Scientist: The site on this target mixes greasy leucines and isoleucine with arginines and a glutamate, along strands whose backbones can also hydrogen bond. A binder has to cover the grease without stranding the charges. The target is a DUF2917 domain-containing protein from unclassified Chloroflexota, and the starting binder is a nanobody.

Target sequence: MNLITRTPRIELLLRRNQLLNLENAQPRMAIECKDGVLWVTVSGDNRDHMIFAGQRFNPVKGNKVIVQALKDSNLDIEEN

Starting nanobody: QVQLQESGGGLVQAGGSLRLSCAASGRTSSIVAMGWFRQAPGKEREFVAAIVRYAGITKYVDSVKGRFTISRDNSKNTVYLEMNSLKPEDTAVYYCGAFAYFRRSSVRPSDVDYWGQGTQVTVSS

A model of the two together, with the target as the first chain:
């Protein structure tokens, strides 16, 4: 029971205006904003994706995802 | 269920270079990051560098910044540590570690889910 019992996850801190370029996005990847505000863009999608604290985003298409912190932000990247 | 095999250690003069490799096999789909730790005689194992699966997101301990470079070949489930400008204080056993859960703000040996057996790096003056 005590091996890897949790969802694979990466926790990151982004400072205001810092960009994160995710070029290997997978279909089950989720971005969760734990604190702060994230602006997410996905290749092939011209909509703005604003992710506030407590919200999740699943970039289900395209393999290029850019995340910008609009203020100092904590986020998780999970694989479900 | 993940096996890690290090290679590339050895003896080198100060100022020299080495390249370490760590190949992962087994159930690697749960691994989100891999990295290197080192343990000098009489000291605790300490973090050196890590790289995450999705992008070039990396972290280094301050003492190796500008000298060491971590990289990943996703097609081979292999990470590399290119060590340049080596110093005698870099002498240690270098261990590969794999993470199912990676917190970039704080990376500790207790966070590692799978370890390799280690490879010795010795830097002579």
């Amino acid at each position: 029971m005590n091996l890897i019992t949790r969802t694979p996850r990466i926790e990151l801190l982004l400072r205001r205006n810092q960009l994160l370029n995710l070029e290997n996005a997978q279909p089950r990847m989720a971005i969760e904003c734990k604190d702060g505000v994230l602006w997410v863009t996905v290749s092939g999608d011209n909509r703005d994706h604003m992710i506030f604290a407590g919200q999740r985003f699943n970039p289900v298409k395209g393999n290029k995802v850019i995340v910008q912190a609009l203020k100092d932000s904590n986020l998780d990247i999970e694989e479900n | 269920q993940v096996q890690l095999q290090e290679s590339g250690g050895g003896l080198v003069q100060a100022g020299g270079s080495l390249r370490l490799s760590c190949a992962a096999s087994g159930r690697t789909s749960s691994i989100v990051a891999m990295g290197w730790f080192r343990q000098a005689p009489g000291k605790e194992r300490e973090f050196v560098a890590a790289i995450v699966r999705y992008a070039g997101i990396t972290k280094y301990v301050d003492s190796v910044k500008g000298r060491f470079t971590i990289s990943r070949d996703n097609s081979k489930n292999t990470v590399y540590l290119e060590m340049n400008s080596l110093k005698p204080e870099d002498t240690a056993v270098y261990y590969c570690g794999a993470f199912a859960y990676f917190r970039r703000s704080s990376v500790r040996p207790s966070d590692v889910d799978y370890w390799g057996q280690g490879t010795q790096v010795t830097v002579s003056s």

Colleague: Numbering is sequential along each chain. Everything here is computed, not measured: the complexes are modelled, and each variant is judged by how its predicted interface scores. In the starting model, CDR3 carries much of the contact. The binder's A100, F102 and R104 share backbone-to-backbone hydrogen bonds with the target's R9 and E11, while V32, V52, Y54 and I57 cover its hydrophobic side chains.

Scientist: Take S30R/R103Y/R104Y first. S30 is in CDR1, grazing the target's I4 and P8. The two arginines are in CDR3, by its E11 and L12.

Colleague: That variant is predicted to be strongly deleterious, so the start remains the current lead. The model gives no reliable placement, so there are no new contacts to read. Swapping two arginines for tyrosines removes positive charge near the acidic E11, which may contribute, but the three mutations can't be separated.

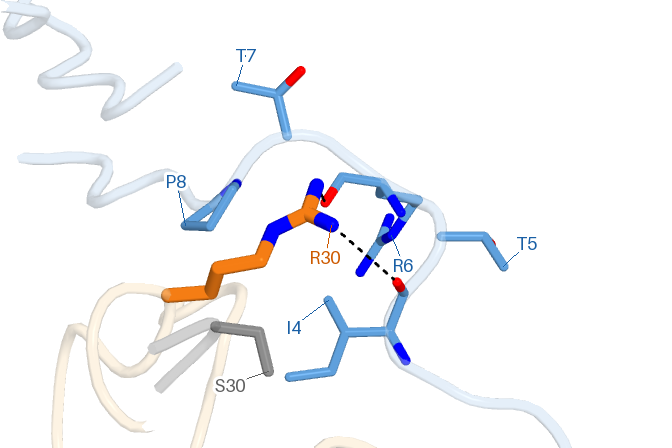
Close-up of S30R, with the old side chain in gray, the new one in orange and target residues I4, T5, R6, T7 and P8 in blue. The close-ups each come from a single predicted structure, whose polar contacts are dashed; some don't hold up in repeat predictions, and the text doesn't count them.

Scientist: What about A100Y/F102N/Y114L, all in CDR3? A100 and Y114 both touch the target's I4, and A100 and F102 supply backbone hydrogen bonds.

Colleague: It is also predicted to be strongly deleterious, and the lead stays. Again the binder can't be placed with confidence. Trading F102 for polar asparagine gives up a large hydrophobic group, but nothing shows which mutation does the damage.

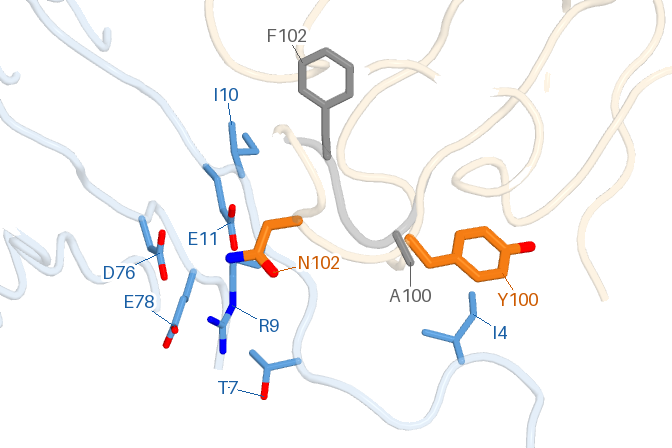
Close-up of A100Y and F102N laid onto the earlier design's pose, with target residues including I4, R9, I10 and E11.

Scientist: Next is S30T/V32T/A100G/Y101F. V32 covers the target's P8 and I10, and Y101 lies against R6, R9 and E11, with a hydrogen bond to E11.

Colleague: Strongly deleterious, by the prediction, and not carried forward. With no trustworthy pose, the cause stays open. Two changes are plausible costs: V32T puts a polar group where a hydrophobic one met P8 and I10, and Y101F removes the hydroxyl.

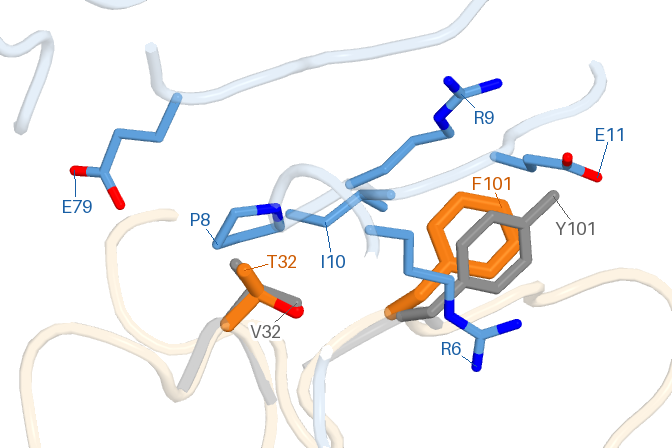
Close-up of V32T and Y101F laid onto the earlier design's pose, with target residues including R6, P8, R9, I10 and E11.

Scientist: Y101H/R104Y keeps to CDR3. How does that pair do?

Colleague: It is predicted to be beneficial and becomes the current lead. H101 keeps Y101's contacts with the target's R6, R9 and E11, including the hydrogen bond to E11. Y104 keeps the backbone pairing with E11 and the contact with L12. A100 and Y114 lose touch with I4, so the listed contacts don't explain the gain.

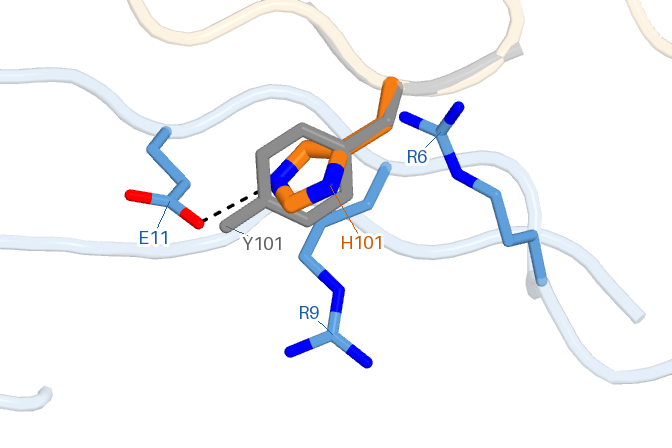
Close-up of Y101H beside target residues R6, R9 and E11.

Scientist: On that lead, consider Y54F/F102W/Y114R. Y54, in CDR2, reaches the target's I10, L22, M29 and I77 and hydrogen bonds to E79. Y114 now has no steady contact.

Colleague: This one is predicted to be deleterious, so the lead holds. F54 has no hydroxyl and loses the bond to E79, along with L22 and I77, though its backbone now bonds with E23. W102 keeps its backbone bonds and adds I10, while R114 touches nothing steadily. With gains and losses mixed, the contacts don't single out a culprit.

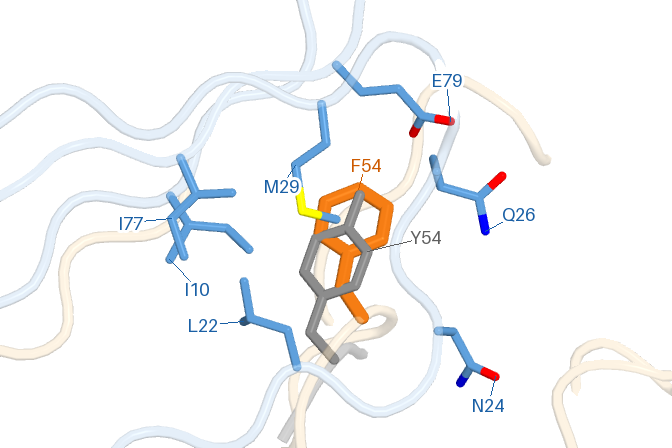
Close-up of Y54F beside target residues including I10, L22, M29, I77 and E79.

Scientist: Now a single mutation, A100I.

Colleague: Predicted to be beneficial, and it is the new current lead. The backbone hydrogen bond with the target's R9 is kept, and the side chain now lies against R6, which alanine didn't reach. The likely reason is size: isoleucine offers more hydrophobic surface. Since nothing else changed, the credit belongs to this mutation.

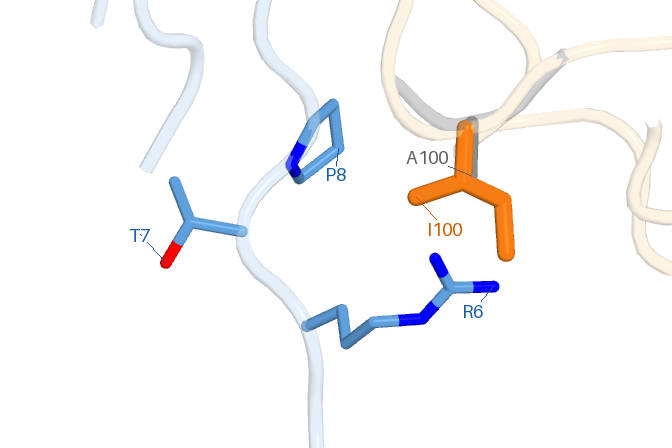
Close-up of A100I beside target residues R6, T7 and P8.

Scientist: And R103Q? In the lead, R103 rests against the target's E11 and forms a salt bridge with it.

Colleague: It is predicted to be deleterious, so R103 stays. Q103 still touches E11, but it is uncharged and the salt bridge is gone. Losing that charge pairing is the natural inference, and no other mutation confuses the picture.

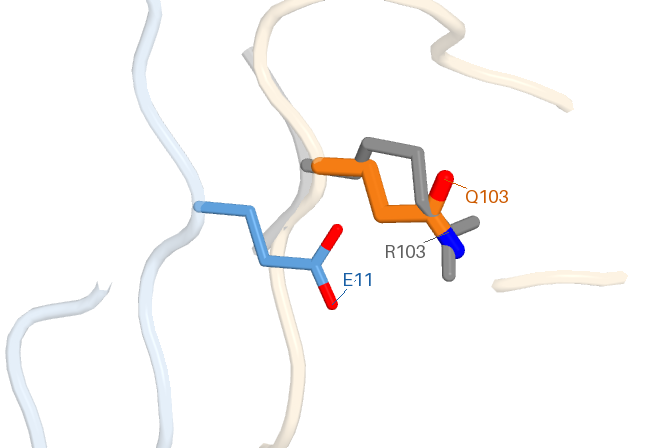
Close-up of R103Q beside target residue E11.

Scientist: I57R/D113L changes two regions. I57 of CDR2 sits on the target's L12 and L20, and D113 of CDR3 pairs with R6.

Colleague: The prediction is strongly deleterious, and the lead is unchanged. R57 hydrogen bonds to the backbone of L13 and keeps L20, but loses L12. L113 can't replace the aspartate's salt bridge with R6, and R103 loses its own with E11. Lost charge pairing probably matters, though the two mutations can't be weighed separately.

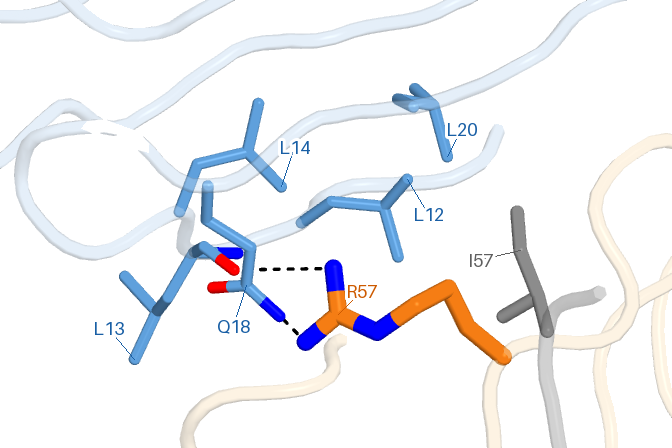
Close-up of I57R beside target residues including L12, L13 and L20.

Scientist: What if position 57 stays hydrophobic but shrinks, as in I57V?

Colleague: Then the change is predicted to be neutral, and I57 is retained. Valine still covers the target's L12 but no longer reaches L20. Presumably it is greasy enough to serve here despite being smaller.

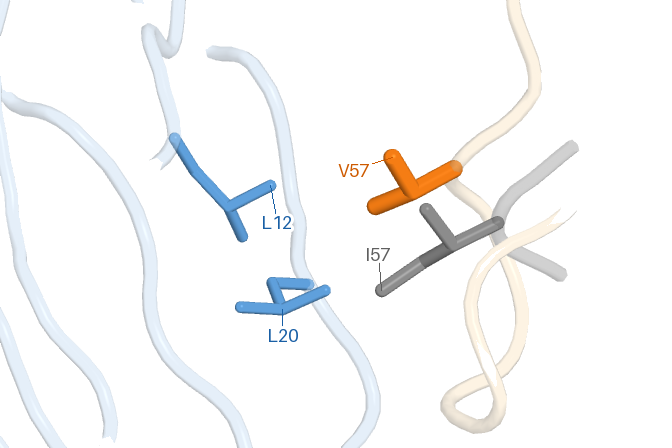
Close-up of I57V beside target residues L12 and L20.

Scientist: S30R/R53S/Y54M/Y104N spans all three loops. In the lead, R53 has a salt bridge with the target's E79, and Y54 hydrogen bonds to the same residue.

Colleague: Together they are predicted to be beneficial, and all four enter the current lead. R30 hydrogen bonds to the backbone of the target's R6 and covers P8. N104 keeps Y104's contacts and adds a side-chain hydrogen bond to the backbone of L13. Against that, both links to E79 go, as does R103's salt bridge with E11. The new polar contacts may outweigh those losses, but no single mutation earns the credit.

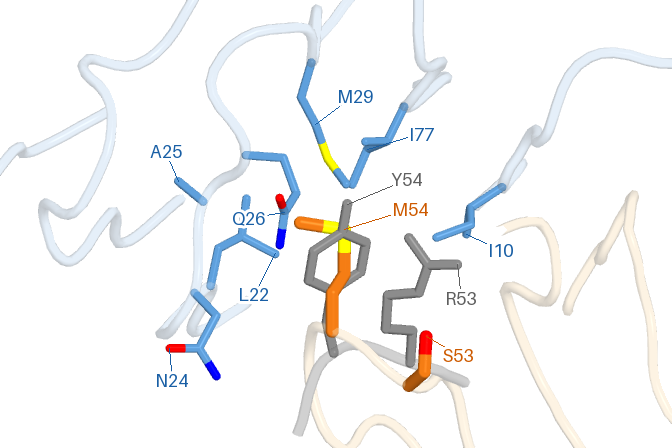
Close-up of R53S and Y54M beside target residues including I10, L22 and M29.

Scientist: V52I/M54Y/H101Y/N104G brings tyrosine back at 54 and 101. What follows?

Colleague: A strongly deleterious variant, as predicted, so none of it is kept. Y54 regains the target's I77 and E79, and Y101 regains E11 but loses its bond to the backbone of T7. I52 still meets I10. G104 keeps only its backbone pairing with E11; having no side chain, it gives up L12 and the bond to L13. That is a likely cost, but the mutations came as a group.

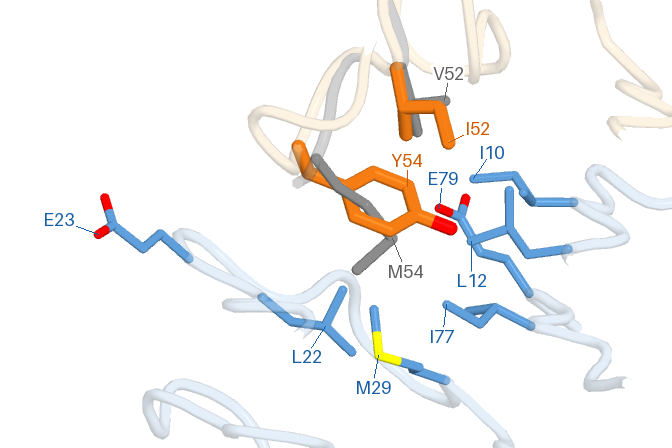
Close-up of V52I and M54Y beside target residues including I10, L22, M29, I77 and E79.

Scientist: Consider R30H/I100F/F102I.

Colleague: Strongly deleterious is the prediction, and the lead stands. H30 touches the target's I4 and P8 but loses the hydrogen bond to R6's backbone. F100 keeps its backbone bond with R9 but no longer covers R6. I102 keeps its backbone bonds and even gains I10. The lost R6 contacts are a plausible reason, shared between two mutations.

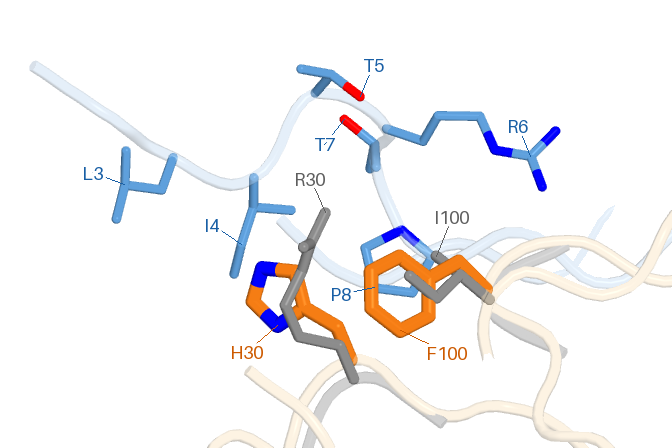
Close-up of R30H and I100F beside target residues including I4, R6 and P8.

Scientist: R30K/A55P/F102Y/R103M includes a gentler swap at 30. A55 only grazes the target.

Colleague: This variant is predicted to be deleterious and is set aside. K30 keeps R30's contacts with the target's R6 and P8, Y102 keeps its backbone bonds, and P55 gains E23. M103 still touches E11, but without a charge. The contacts look largely preserved, so they don't explain the decline.

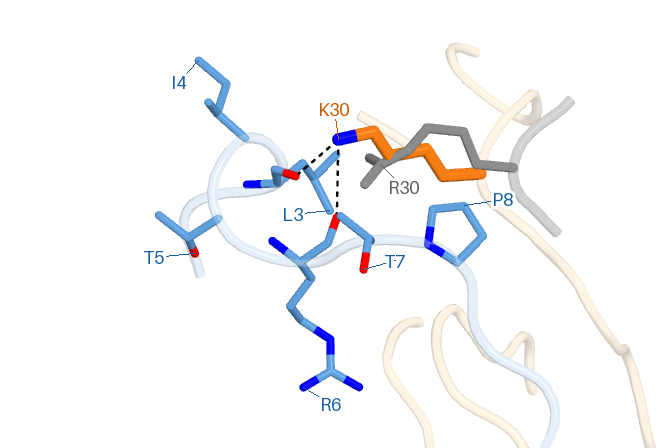
Close-up of R30K beside target residues including I4, R6 and P8.

Scientist: What of M54N/G56D/S106Y? G56 and S106 have no steady contact in the lead.

Colleague: The set is predicted to be neutral, so the lead doesn't change. N54 gives up M54's hydrophobic contacts with the target's I10, L22 and M29 for a backbone-to-backbone hydrogen bond with E23. D56 merely grazes N21, and Y106 finds nothing. The trade appears to balance.

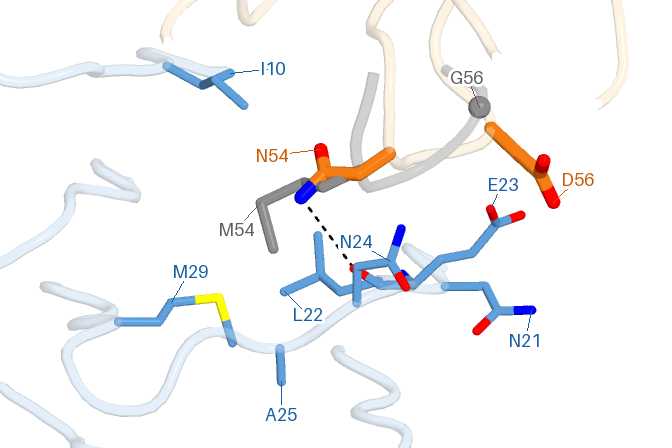
Close-up of M54N and G56D beside target residues including I10, N21, L22, E23 and M29.

Scientist: F102G/N104Q/S105Y alters three neighbors in CDR3. S105 touches the target's L13.

Colleague: It is predicted to be strongly deleterious, and the lead remains. No dependable pose emerges, so contacts can't assign the fault. F102G strips away an entire aromatic side chain, one possible cause among three.

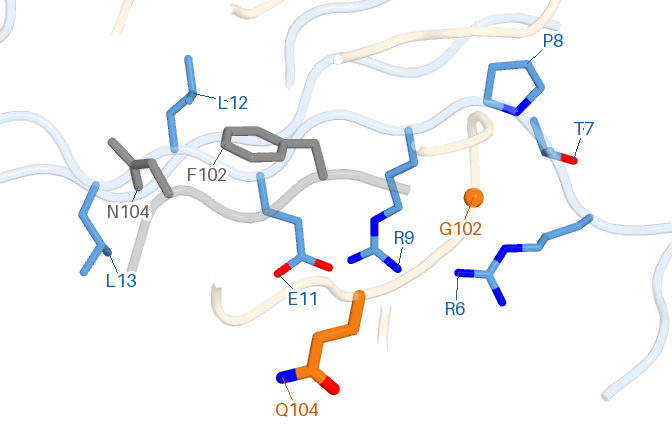
Close-up of F102G and N104Q laid onto the earlier design's pose, with target residues including R9, E11, L12 and L13.

Scientist: And I100Y/H101M/D111G? D111 lightly brushes the target's R6.

Colleague: Another strongly deleterious prediction, with nothing carried forward. Y100 keeps the backbone bond with R9 but loses R6. M101 also leaves R6, and its nonpolar side chain can't replace the histidine's hydrogen bond to T7's backbone. G111 makes no steady contact. The weaker hold on R6 probably contributes, with blame shared.

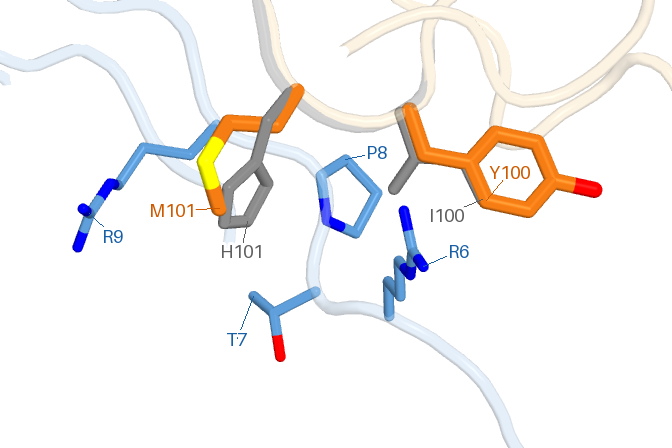
Close-up of I100Y and H101M beside target residues R6, T7, P8 and R9.

Scientist: M54N/G56D/I57V reuses two mutations from the neutral set and adds the valine.

Colleague: This combination is predicted to be beneficial and becomes the current lead. D56 now pairs with the target's N21 through its backbone and hydrogen bonds to N21's backbone and side chain. N54 bonds with E23 as before, V57 covers L12 in place of L20, and R103 recovers its salt bridge with E11. V52 loses I10. The added polar contacts fit the gain, but the three mutations share it.

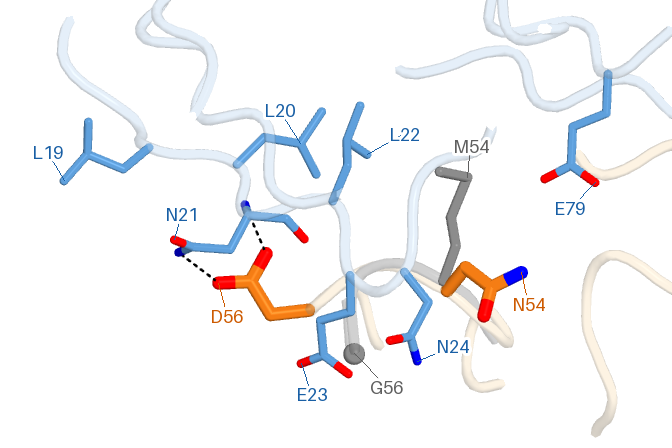
Close-up of M54N and G56D beside target residues including N21, L22 and E23.

Scientist: D56Y tests one of those positions alone.

Colleague: Deleterious, according to the prediction, so D56 stays. Y56 only grazes the target's N21 and E23, every hydrogen bond to N21 disappears, and R103's salt bridge with E11 goes too. Tyrosine's bulk seems a poor substitute for a small, charged side chain here.

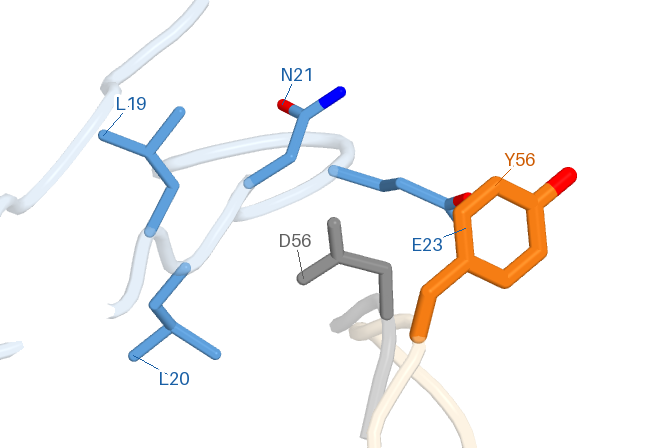
Close-up of D56Y beside target residues L19, L20, N21 and E23.

Scientist: What does I100E/H101Y/N104Y do?

Colleague: It is predicted to be deleterious, and the lead is kept. E100 retains the backbone bond with the target's R9 but no longer covers R6. Y101 gains E11 while losing R6 and T7, and Y104 lacks the asparagine's bond to L13's backbone. These losses plausibly outweigh new contacts from V52 to I10 and N54 to E79, though they can't be ranked.

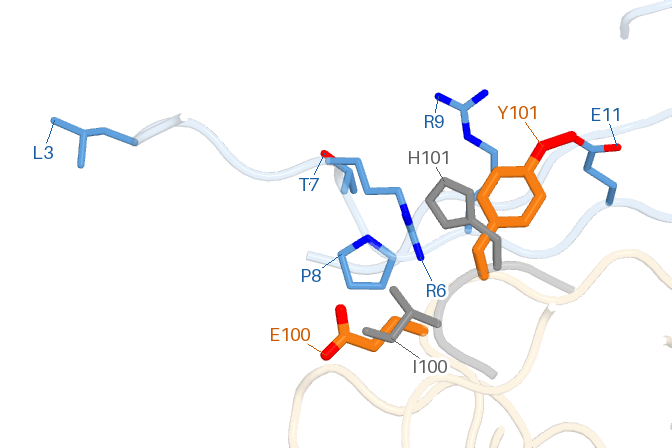
Close-up of I100E and H101Y beside target residues including R6, T7, R9 and E11.

Scientist: So which design comes out best overall?

Colleague: The lead from M54N/G56D/I57V, predicted to be far better than the start. It carries S30R, R53S, Y54N, G56D, I57V, A100I, Y101H and R104N.

Final nanobody: QVQLQESGGGLVQAGGSLRLSCAASGRTSRIVAMGWFRQAPGKEREFVAAIVSNADVTKYVDSVKGRFTISRDNSKNTVYLEMNSLKPEDTAVYYCGAFIHFRNSSVRPSDVDYWGQGTQVTVSS

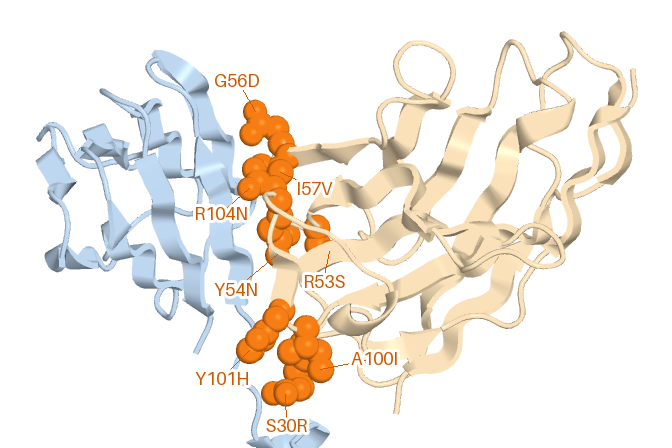
The whole final complex, with the target in pale blue, the binder in pale orange and the side chains that differ from the start as orange spheres.

Scientist: What does this target want from a binder, then?

Colleague: The predictions favor a CDR3 that keeps its backbone bonds to the target's R9 and E11 and adds well-matched side chains. The clearest lessons come from single mutations. Position 100 favors isoleucine over alanine, position 103 favors arginine over glutamine opposite E11, and position 56 favors aspartate over tyrosine beside N21. Position 57 accepts isoleucine or valine over the leucines.

Other preferences are less certain because mutations came together. Arginine at 30 reaches R6's backbone and P8, histidine at 101 suits R6 and T7, and asparagine at 104 reaches L13's backbone. D113 pairs with R6, and its one replacement, leucine, appears in a strongly deleterious variant. F102 is best left alone: every variant that changes it is predicted to be worse, even when the backbone bonds survive. Position 54 looks more tolerant, since tyrosine, methionine and asparagine all appear in leads.

What to avoid is losing charge opposite E11 or R6, placing arginine at 57 over the leucines, or trading isoleucine at 100 for an aromatic or acidic residue. Those last two warnings rest on grouped mutations, and whether any of these designs really binds is still unknown.